# An antibody Fv against the cysteine protease Prp

A single tyrosine stands out among the small serine and alanine side chains on one helix of Prp, a ribosomal processing cysteine protease from Eubacteriales. The binding site covers this helix, the adjoining strands and nearby loops.

Target: MINRIEFFKSGDMLTGFECKGHTGFADEGNDVLCAFISSACYLTANTITDVIKLDARASASDGYMSLRIKSSPEKAQDILNGLVLHMTELQKDYPQNIKVTISEV

Starting Fv: VH: EVKLQQSGAELVKPGASVKLSCTASGFSSRNSLLHWVKQRPGQGLEWIGRIFPLLALAKYDPKFQGKATITVDMYSNIAYLRLTSLTSEDTAVYYCGRPISEYGRDLWGAGTTVTVSS VL: DIELTQSPSSVPVTLGESVSISCRSSTSVLEFDGNHLLYWFLQRPGQSPQLLIYYASKLGSGVSDRFSGSGSGTDFTLRISRVEAGDFGVYYCLQPELNHDTFGSGTKLEIK

Predicted complex (target, then binder):
Amino acid sequence: MINRIEFFKSGDMLTGFECKGHTGFADEGNDVLCAFISSACYLTANTITDVIKLDARASASDGYMSLRIKSSPEKAQDILNGLVLHMTELQKDYPQNIKVTISEV
Amino acid sequence: EVKLQQSGAELVKPGASVKLSCTASGFSSRNSLLHWVKQRPGQGLEWIGRIFPLLALAKYDPKFQGKATITVDMYSNIAYLRLTSLTSEDTAVYYCGRPISEYGRDLWGAGTTVTVSS
Amino acid sequence: DIELTQSPSSVPVTLGESVSISCRSSTSVLEFDGNHLLYWFLQRPGQSPQLLIYYASKLGSGVSDRFSGSGSGTDFTLRISRVEAGDFGVYYCLQPELNHDTFGSGTKLEIK
Repeated sequence: MINRIEFFKSGDMLTGFECKGHTGFADEGNDVLCAFISSACYLTANTITDVIKLDARASASDGYMSLRIKSSPEKAQDILNGLVLHMTELQKDYPQNIKVTISEV
Repeated sequence: EVKLQQSGAELVKPGASVKLSCTASGFSSRNSLLHWVKQRPGQGLEWIGRIFPLLALAKYDPKFQGKATITVDMYSNIAYLRLTSLTSEDTAVYYCGRPISEYGRDLWGAGTTVTVSS
Repeated sequence: DIELTQSPSSVPVTLGESVSISCRSSTSVLEFDGNHLLYWFLQRPGQSPQLLIYYASKLGSGVSDRFSGSGSGTDFTLRISRVEAGDFGVYYCLQPELNHDTFGSGTKLEIK
């Protein structure tokens, strides 16, 4: 099972992310990895929506989370770049189970 | 066997509180959202809220803020729904479940009937 | 808040007929990957809900291909081909979000 995290950017600013495959029926090793990914994604999304309070569309279900900032994303750059770093470091340790991408929107 | 086992029926008086349980077995529950849904007699499904067990992060429909509290005991794999200040409007069947999955699989408890009567 | 409007509220059907039911969302359910986060459930009398369709058009695990979902944006349809006795009950659409899930009001499929 591959956990896919895609970050979206506009110019130099990150505007959101989509995370797929981070839960469901998991074997032992993938269960721990799903916990790492879910914890980081919830921290990021809740920080943007409930702490920074940016206008954003966000969805969550088992094995899926997405967040898209509708307003200026400037105040979310540190937390979003933190998530990019976190996921990139996880990818180094789990290269067969994590794929991190960044796409222009 | 993968299942959600719900606690038995409750007959309670107005003004009281009740605590319903939902026990997960046969799967790792810590990474799966667990939902609570209310259904009054003859009426549709109402989403109460959900919890992400690993982080104990719960979200609620505003209609149930202050009425419902969702918690989890990760040691026992039991989730709870606490309802307070019960009225006749709280008489319903309460389901726990995992209704939403990228993989097309759902899981539901059989429901717990709560009857609030004087 | 998101509103899900189902129509009709009930529909009488004869066994073997085909029927379509509708769900309209007040907000687009399209995600970045082109999927629509819209789910369909059947609740048979006295039973828990059962997933039929996920991502608007994909069959749930073990679900008959007599069920099909279609639609995009805000308008979605569940089609039931050759209705069988086990298909009677109430059909709900569902839209998940980070902070709230929304059920539609339900469509009751009744024997005519």

All structures and changes in binding described here came from computer prediction, with no laboratory measurement. Numbering runs sequentially along each chain. Antibody residues are marked VH or VL, and all others belong to the target. Each mutant was compared with the parent sequence, the best design up to that point.

## The Ser61 region and the Tyr42 helix

The first mutant was VH p.Ile100Ala/VL p.Leu37Val, which shortened side chains resting against Ser61 and Tyr64, respectively. It scored far below the parent sequence and had no reliable pose. Lost packing at either position could have been responsible.

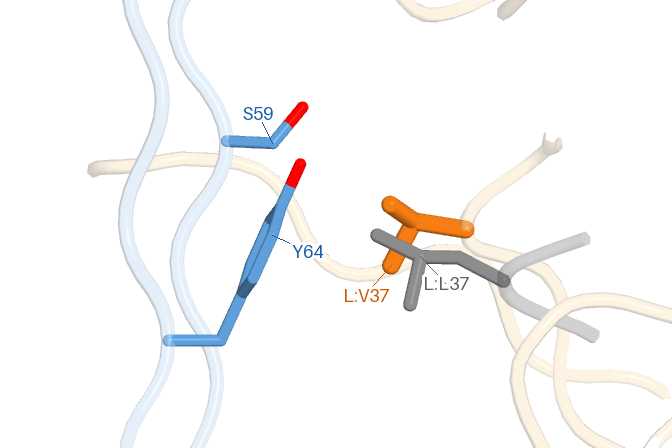
VL p.Leu37Val near target Ser59 and Tyr64, with the old side chain gray, the new one orange and target residues blue. Here and below, any dashes link polar atoms that lie close in one sampled model; only those that persist from model to model count as bonds in the text.

VH p.Leu33Ile altered a residue that touched Ser61 and hydrogen-bonded through its backbone to Asp62. The mutation was expected to hurt, and the complex could not be placed with confidence. Branching closer to the backbone may have fitted these surroundings poorly.

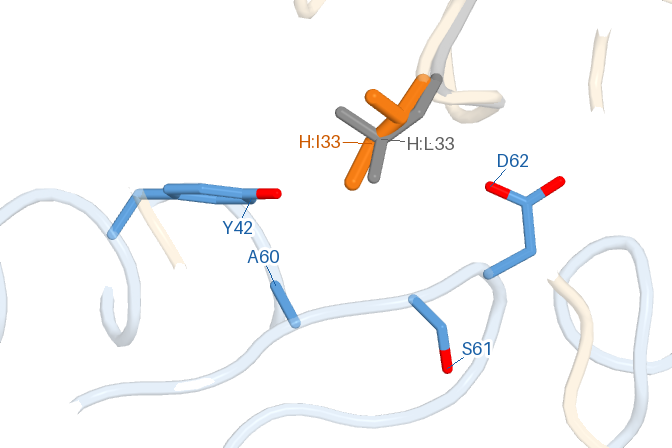
VH p.Leu33Ile near target Tyr42, Ala60, Ser61 and Asp62.

In VH p.Phe52Tyr/VL p.Leu30Ala, the original phenylalanine lay against Ser38 and Tyr42, while the leucine grazed Arg57 and Arg68. The pair was predicted to be neutral. VH Tyr52 kept the ring's contacts and VL Ala30 met Arg57. Elsewhere, new contacts with His22 may have offset the loss of a backbone hydrogen bond to Asp62.

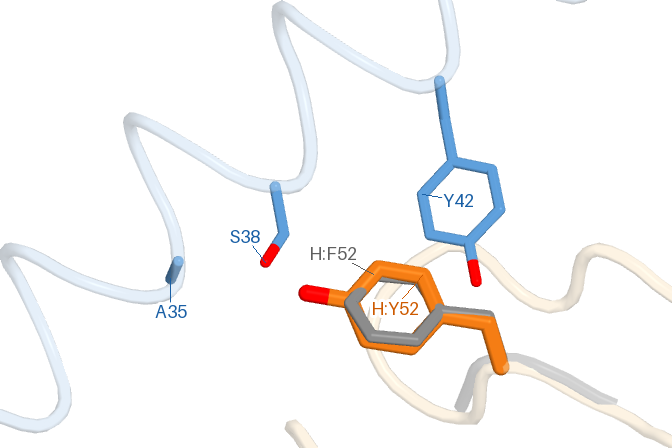
VH p.Phe52Tyr beside target Ala35, Ser38 and Tyr42.

VH p.Ile100Ala alone trimmed the side chain covering Ser61. It was predicted to diminish binding and gave no dependable pose, suggesting that a methyl group was too small here. The milder penalty than in the first mutant hinted that VL Leu37 also mattered.

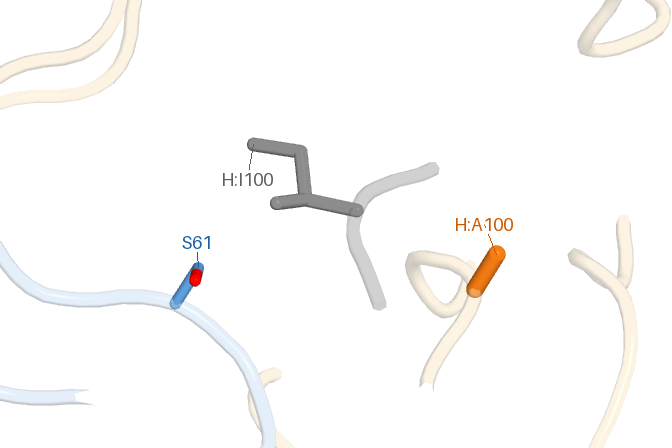
VH p.Ile100Ala near target Ser61, with the mutant laid onto the parent's pose.

## Between helix and strand

VL p.Leu98Ile changed a leucine that nestled against Ala45, Ala58 and Ser59 and shared a backbone hydrogen bond with Ala58. This was predicted to be strongly deleterious, and no convincing complex emerged. The two side chains are isomers, so shape probably mattered as well as hydrophobicity.

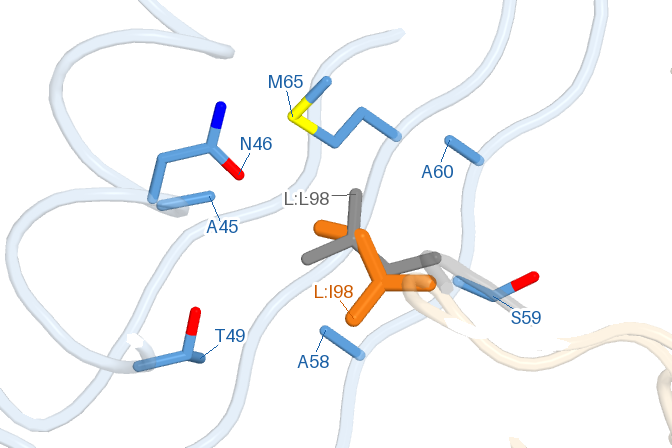
VL p.Leu98Ile among target Ala45, Asn46, Thr49, Ala58, Ser59, Ala60 and Met65.

VH p.Arg50Ser/p.Lys59Leu removed two positive charges. The arginine had only brushed Tyr42, whereas the lysine formed a salt bridge with Asp50. The mutant was inferior by the score, with an uncertain pose. Losing the salt bridge was one possible cause, but the mutations were not separated.

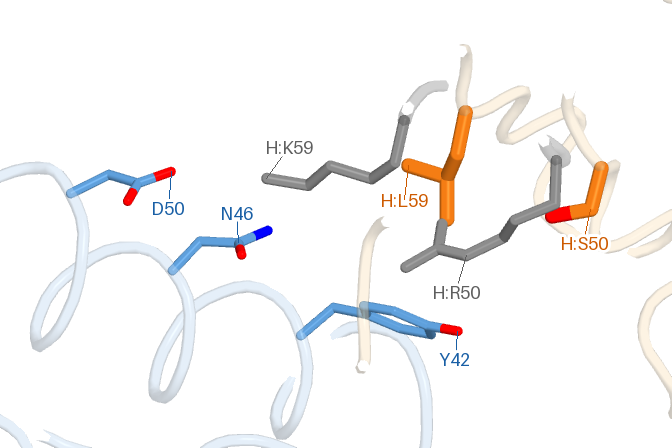
VH p.Arg50Ser/p.Lys59Leu near target Tyr42, Asn46 and Asp50.

## The VH loops

VH p.Ile100Ala/p.Tyr103Phe combined the truncation over Ser61 with removal of a hydroxyl from a ring touching Met1. It scored below the parent sequence and lacked a trustworthy pose. VH Ala100 alone had done similarly, so little could be inferred about the hydroxyl.

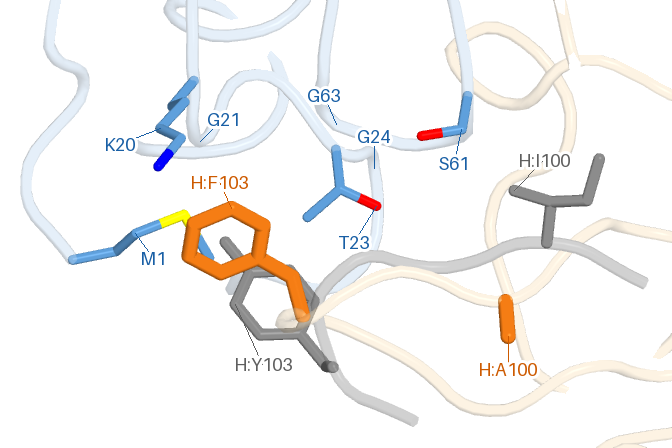
VH p.Ile100Ala/p.Tyr103Phe near target residues including Met1, Gly24 and Ser61.

VH p.Arg50Ala/p.Leu54Ala cut back the arginine skimming Tyr42 and a leucine lying on Ala35. Predicted to boost binding, this mutant became the parent sequence. VH Ala50 had no consistent contact, VH Ala54 just reached Ala35, and the salt bridge to Asp50 disappeared. However, VL Leu98 now met Met65 and VL Asn99 hydrogen-bonded to Asn46. Less bulk may have let the Fv settle differently, though neither mutation could be credited alone.

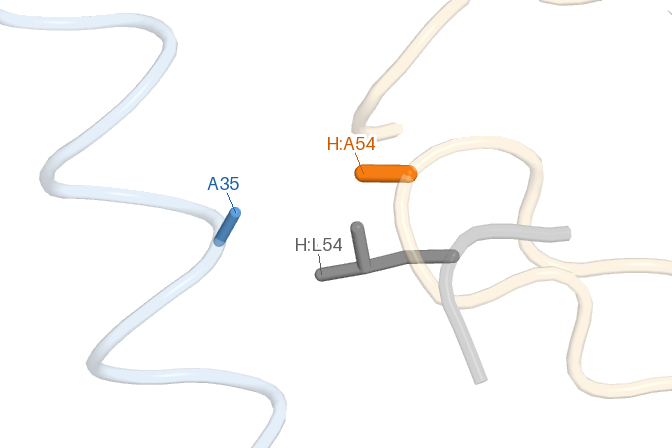
VH p.Leu54Ala beside target Ala35.

## The strands and their neighbors

VL p.Phe32Asp replaced a ring spread across Phe8, Glu18, Ser66, Leu67 and Arg68. The change was expected to hurt severely, and the model found no firm placement. Aspartate probably gave up broad packing while bringing a negative charge toward Glu18.

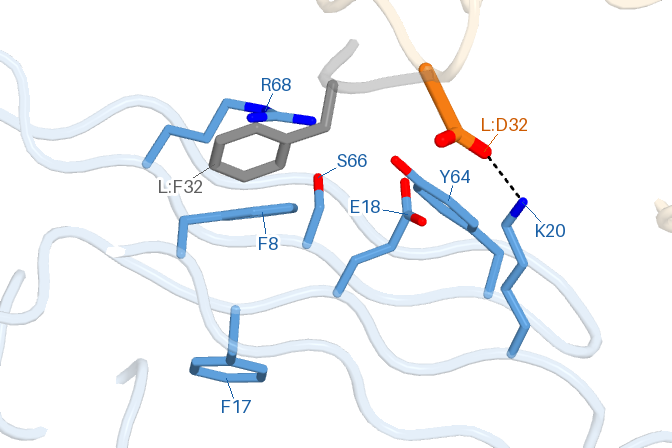
VL p.Phe32Asp near target residues including Phe8, Glu18, Ser66 and Arg68.

Next came VH p.Ile100Val/VL p.Leu98Pro. The isoleucine covered Ser61, and the leucine now contacted Tyr42, Ala58, Ser59 and Met65 while keeping its backbone bond to Ala58. The mutant scored far below the parent sequence, without a reliable pose. Proline has no amide hydrogen and restricts the backbone, so it may have disrupted that pairing, although the shorter valine could also have contributed.

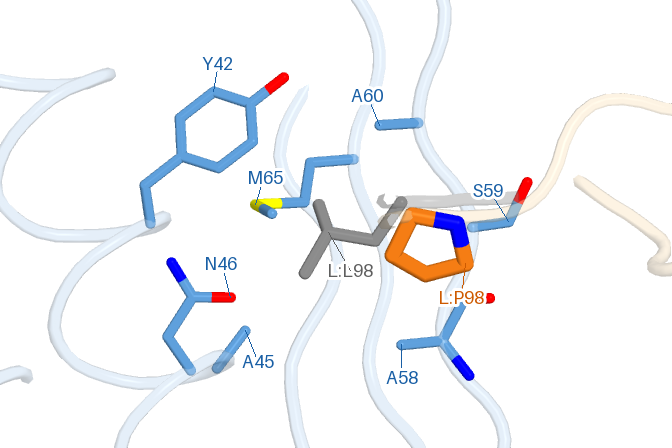
VL p.Leu98Pro near target residues including Tyr42, Ala58, Ser59 and Met65.

VL p.Leu30Trp/p.Phe32Tyr enlarged both a residue whose backbone hydrogen-bonded to Arg68 and the ring lying across Glu18, Ser66 and their neighbors. It was predicted to diminish binding sharply, and its placement was doubtful. Either the indole or the added hydroxyl may have crowded the strands.

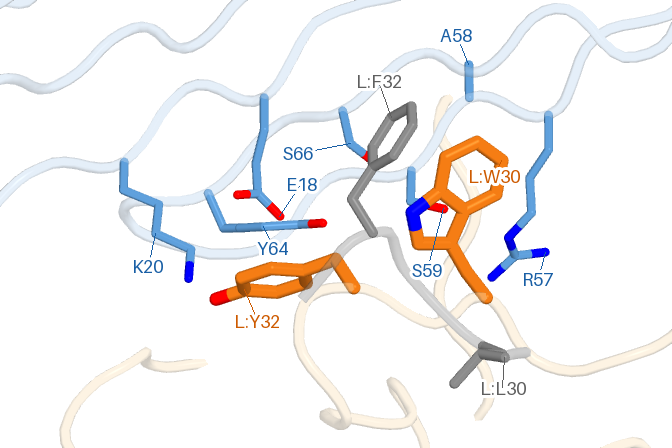
VL p.Leu30Trp/p.Phe32Tyr near target residues including Glu18, Arg57 and Ser66, with the mutant laid onto the parent's pose.

VH p.Leu33Ile/VL p.Leu30Ala changed two leucines that at this stage made only backbone hydrogen bonds, to Asp62 and Arg68, respectively. The pair was superior by the score and was carried forward. VH Ile33 kept the Asp62 bond and added packing on Ser61, while VL Ala30 rested on Arg57. VL Glu31 gave up Ser59 and Tyr64 but gained a backbone bond to Ser66. Since VH Ile33 alone had scored below the starting design, its effect apparently depended on the accompanying mutations.

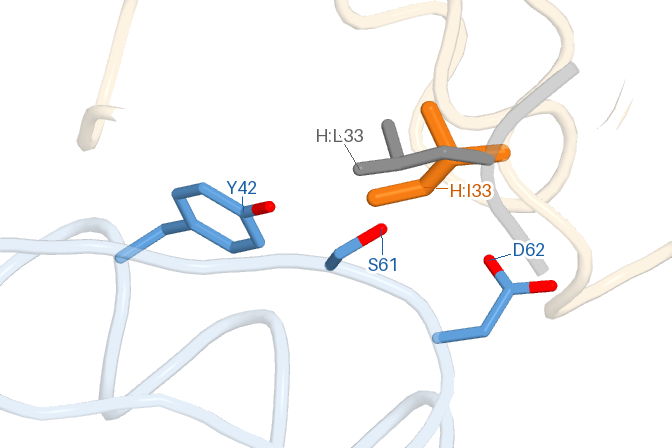
VH p.Leu33Ile near target Tyr42, Ser61 and Asp62.

## The loops around Asp62

VH p.Glu102Lys reversed the charge of a residue in only faint contact with Gly21, Asp62 and Gly63. It was predicted to be highly deleterious, and no credible pose remained. Those light contacts did not explain so large a loss, though repulsion from nearby Lys20 was a possibility.

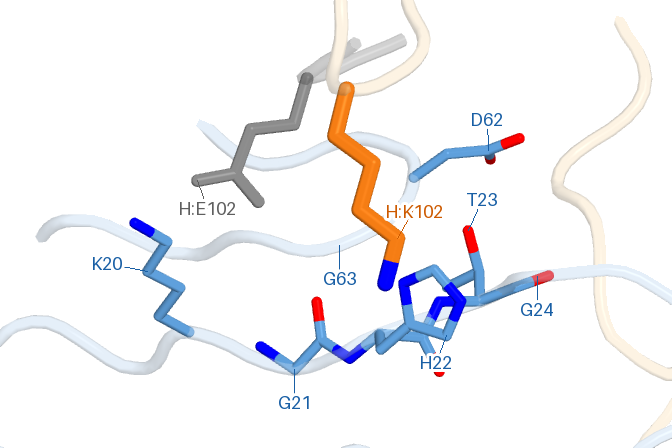
VH p.Glu102Lys near target residues including Lys20, Gly21, Asp62 and Gly63, with the mutant laid onto the parent's pose.

## Around Ser38, Tyr42 and Ser61

VH p.Phe52Tyr, now alone, added a hydroxyl to the ring against Ser38 and Tyr42. It was expected to help and entered the parent sequence. The tyrosine preserved the packing and hydrogen-bonded to Ser38, although VH Asn31 lost a bond to Asp31. The Ser38 bond, absent in the earlier neutral mutant carrying this tyrosine, plausibly accounted for the gain.

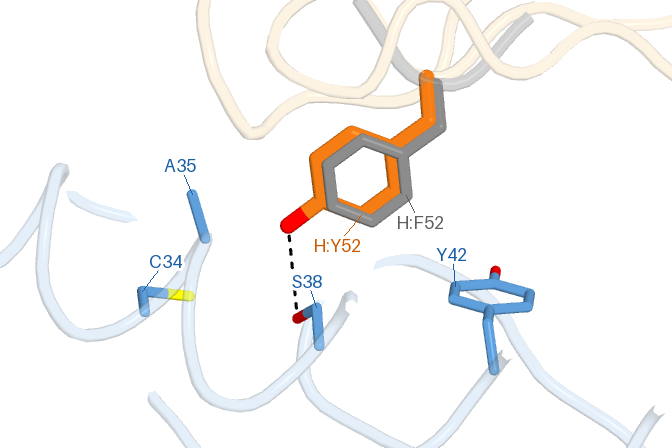
VH p.Phe52Tyr beside target Cys34, Ala35, Ser38 and Tyr42.

VH p.Leu57Met/VL p.Ala30Leu exchanged a leucine lying on Tyr42 and an alanine just within reach of Arg57 and Ser59. This mutant scored below the parent sequence. VH Met57 still met Tyr42, and VL Leu30 only grazed Arg57 and Arg68. VL Phe32 shifted toward Phe8, Leu67 and Arg68, while hydrogen bonds from VL Glu31 to Ser66 and VH Tyr103 to His22 vanished. The leucine may have displaced its loop, but a cost from methionine could not be excluded.

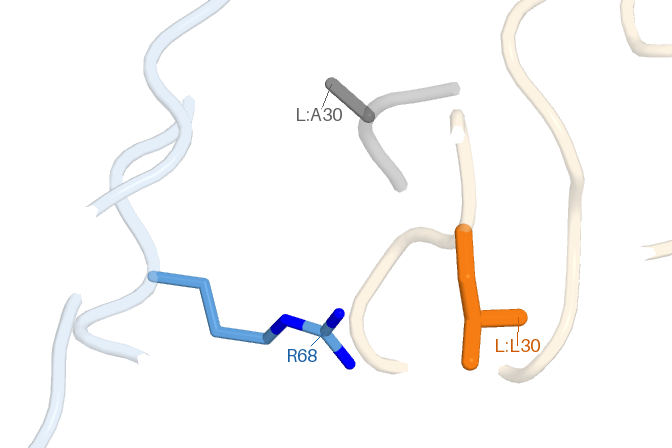
VL p.Ala30Leu near target Arg68, with the parent laid onto the mutant's pose.

VH p.Ala50Arg restored the original residue where alanine had made no lasting contact. It was predicted to boost binding and was retained. Having once merely brushed Tyr42, the arginine now hydrogen-bonded to it and to the backbone of Ala60. The intervening mutations had probably brought these partners within reach of its guanidinium group.

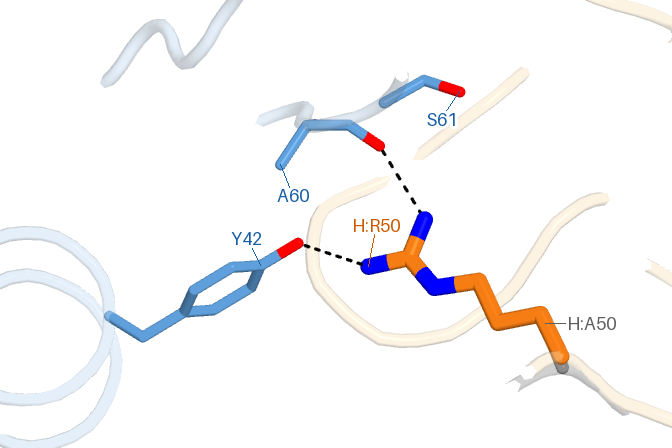
VH p.Ala50Arg near target Tyr42, Ala60 and Ser61.

VH p.Ile100Ala again shortened the side chain over Ser61, this time in the updated parent sequence. The result was greatly inferior by the score. The alanine made no consistent contact, and the bonds from VH Ile33 to Asp62 and VH Arg50 to Tyr42 were lost, despite new ones to Gly24 and Asp62 from other VH residues. Isoleucine seemed to hold the surrounding interface in position.

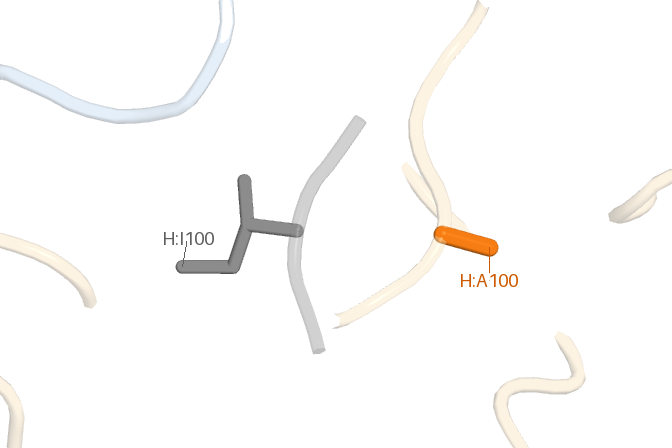
VH p.Ile100Ala, with the parent laid onto the mutant's pose and no target residue close enough to draw.

VH p.Ala54Leu/p.Ile100Ala enlarged the residue skimming Ala35 while truncating the one on Ser61. It was expected to hurt greatly and gave no reliable pose. VH Ala100 alone sufficed for such a drop, leaving the leucine's effect unresolved.

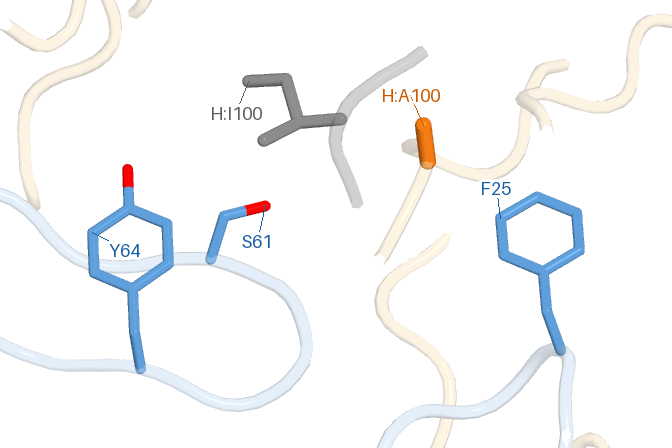
VH p.Ala54Leu/p.Ile100Ala, shown by a close-up of position 100 with target Phe25, Ser61 and Tyr64, the mutant laid onto the parent's pose.

## The whole interface

The best design carried VH p.Leu33Ile/p.Phe52Tyr/p.Leu54Ala and VL p.Leu30Ala, with VH Arg50 restored. It scored far above the starting Fv, and its interface was predicted with confidence.

Final Fv: VH: EVKLQQSGAELVKPGASVKLSCTASGFSSRNSILHWVKQRPGQGLEWIGRIYPALALAKYDPKFQGKATITVDMYSNIAYLRLTSLTSEDTAVYYCGRPISEYGRDLWGAGTTVTVSS VL: DIELTQSPSSVPVTLGESVSISCRSSTSVAEFDGNHLLYWFLQRPGQSPQLLIYYASKLGSGVSDRFSGSGSGTDFTLRISRVEAGDFGVYYCLQPELNHDTFGSGTKLEIK

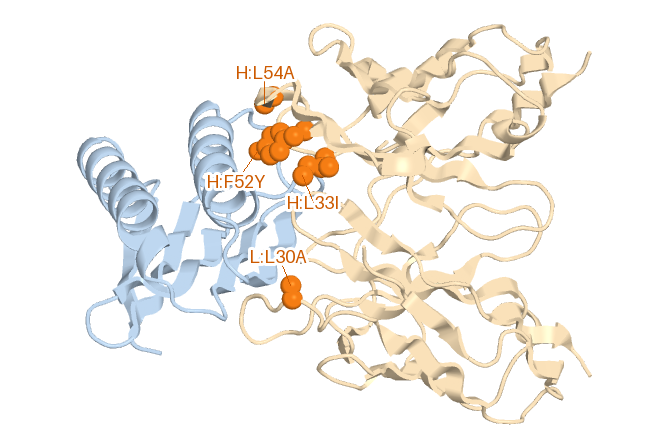
The final complex, with the target pale blue, the Fv pale orange and side chains differing from the start as orange spheres.

On the target's helix, the predictions favored VH Tyr52 to pack and hydrogen-bond at Ser38, VH Leu55 and Leu57 against Tyr42, and VH Arg50 linking Tyr42 to Ala60. Around Ser61 they favored the branched hydrophobic side chains of VH Ile100 and Ile33, with VH Arg98 pairing with Asp62. Between helix and strand they favored VL Leu98, with its backbone bonded to Ala58. Across the strands, the preferred arrangement placed VL Phe32 over Glu18, Lys20, Tyr64 and Ser66, with VL Leu37 on Tyr64.

Small residues at VH 54 and VL 30 accompanied predicted gains, although neither was tested alone. The predictions argued against alanine at VH 100, lysine at VH 102, isoleucine at VL 98 and aspartate at VL 32. Proline at VL 98 and added bulk at VL 30 and 32 were also disfavored, but only in combined mutants. Preferences at VH 33, 50 and 52 appeared to shift with the background, so a mutation rejected once could be worth trying again after its surroundings had changed.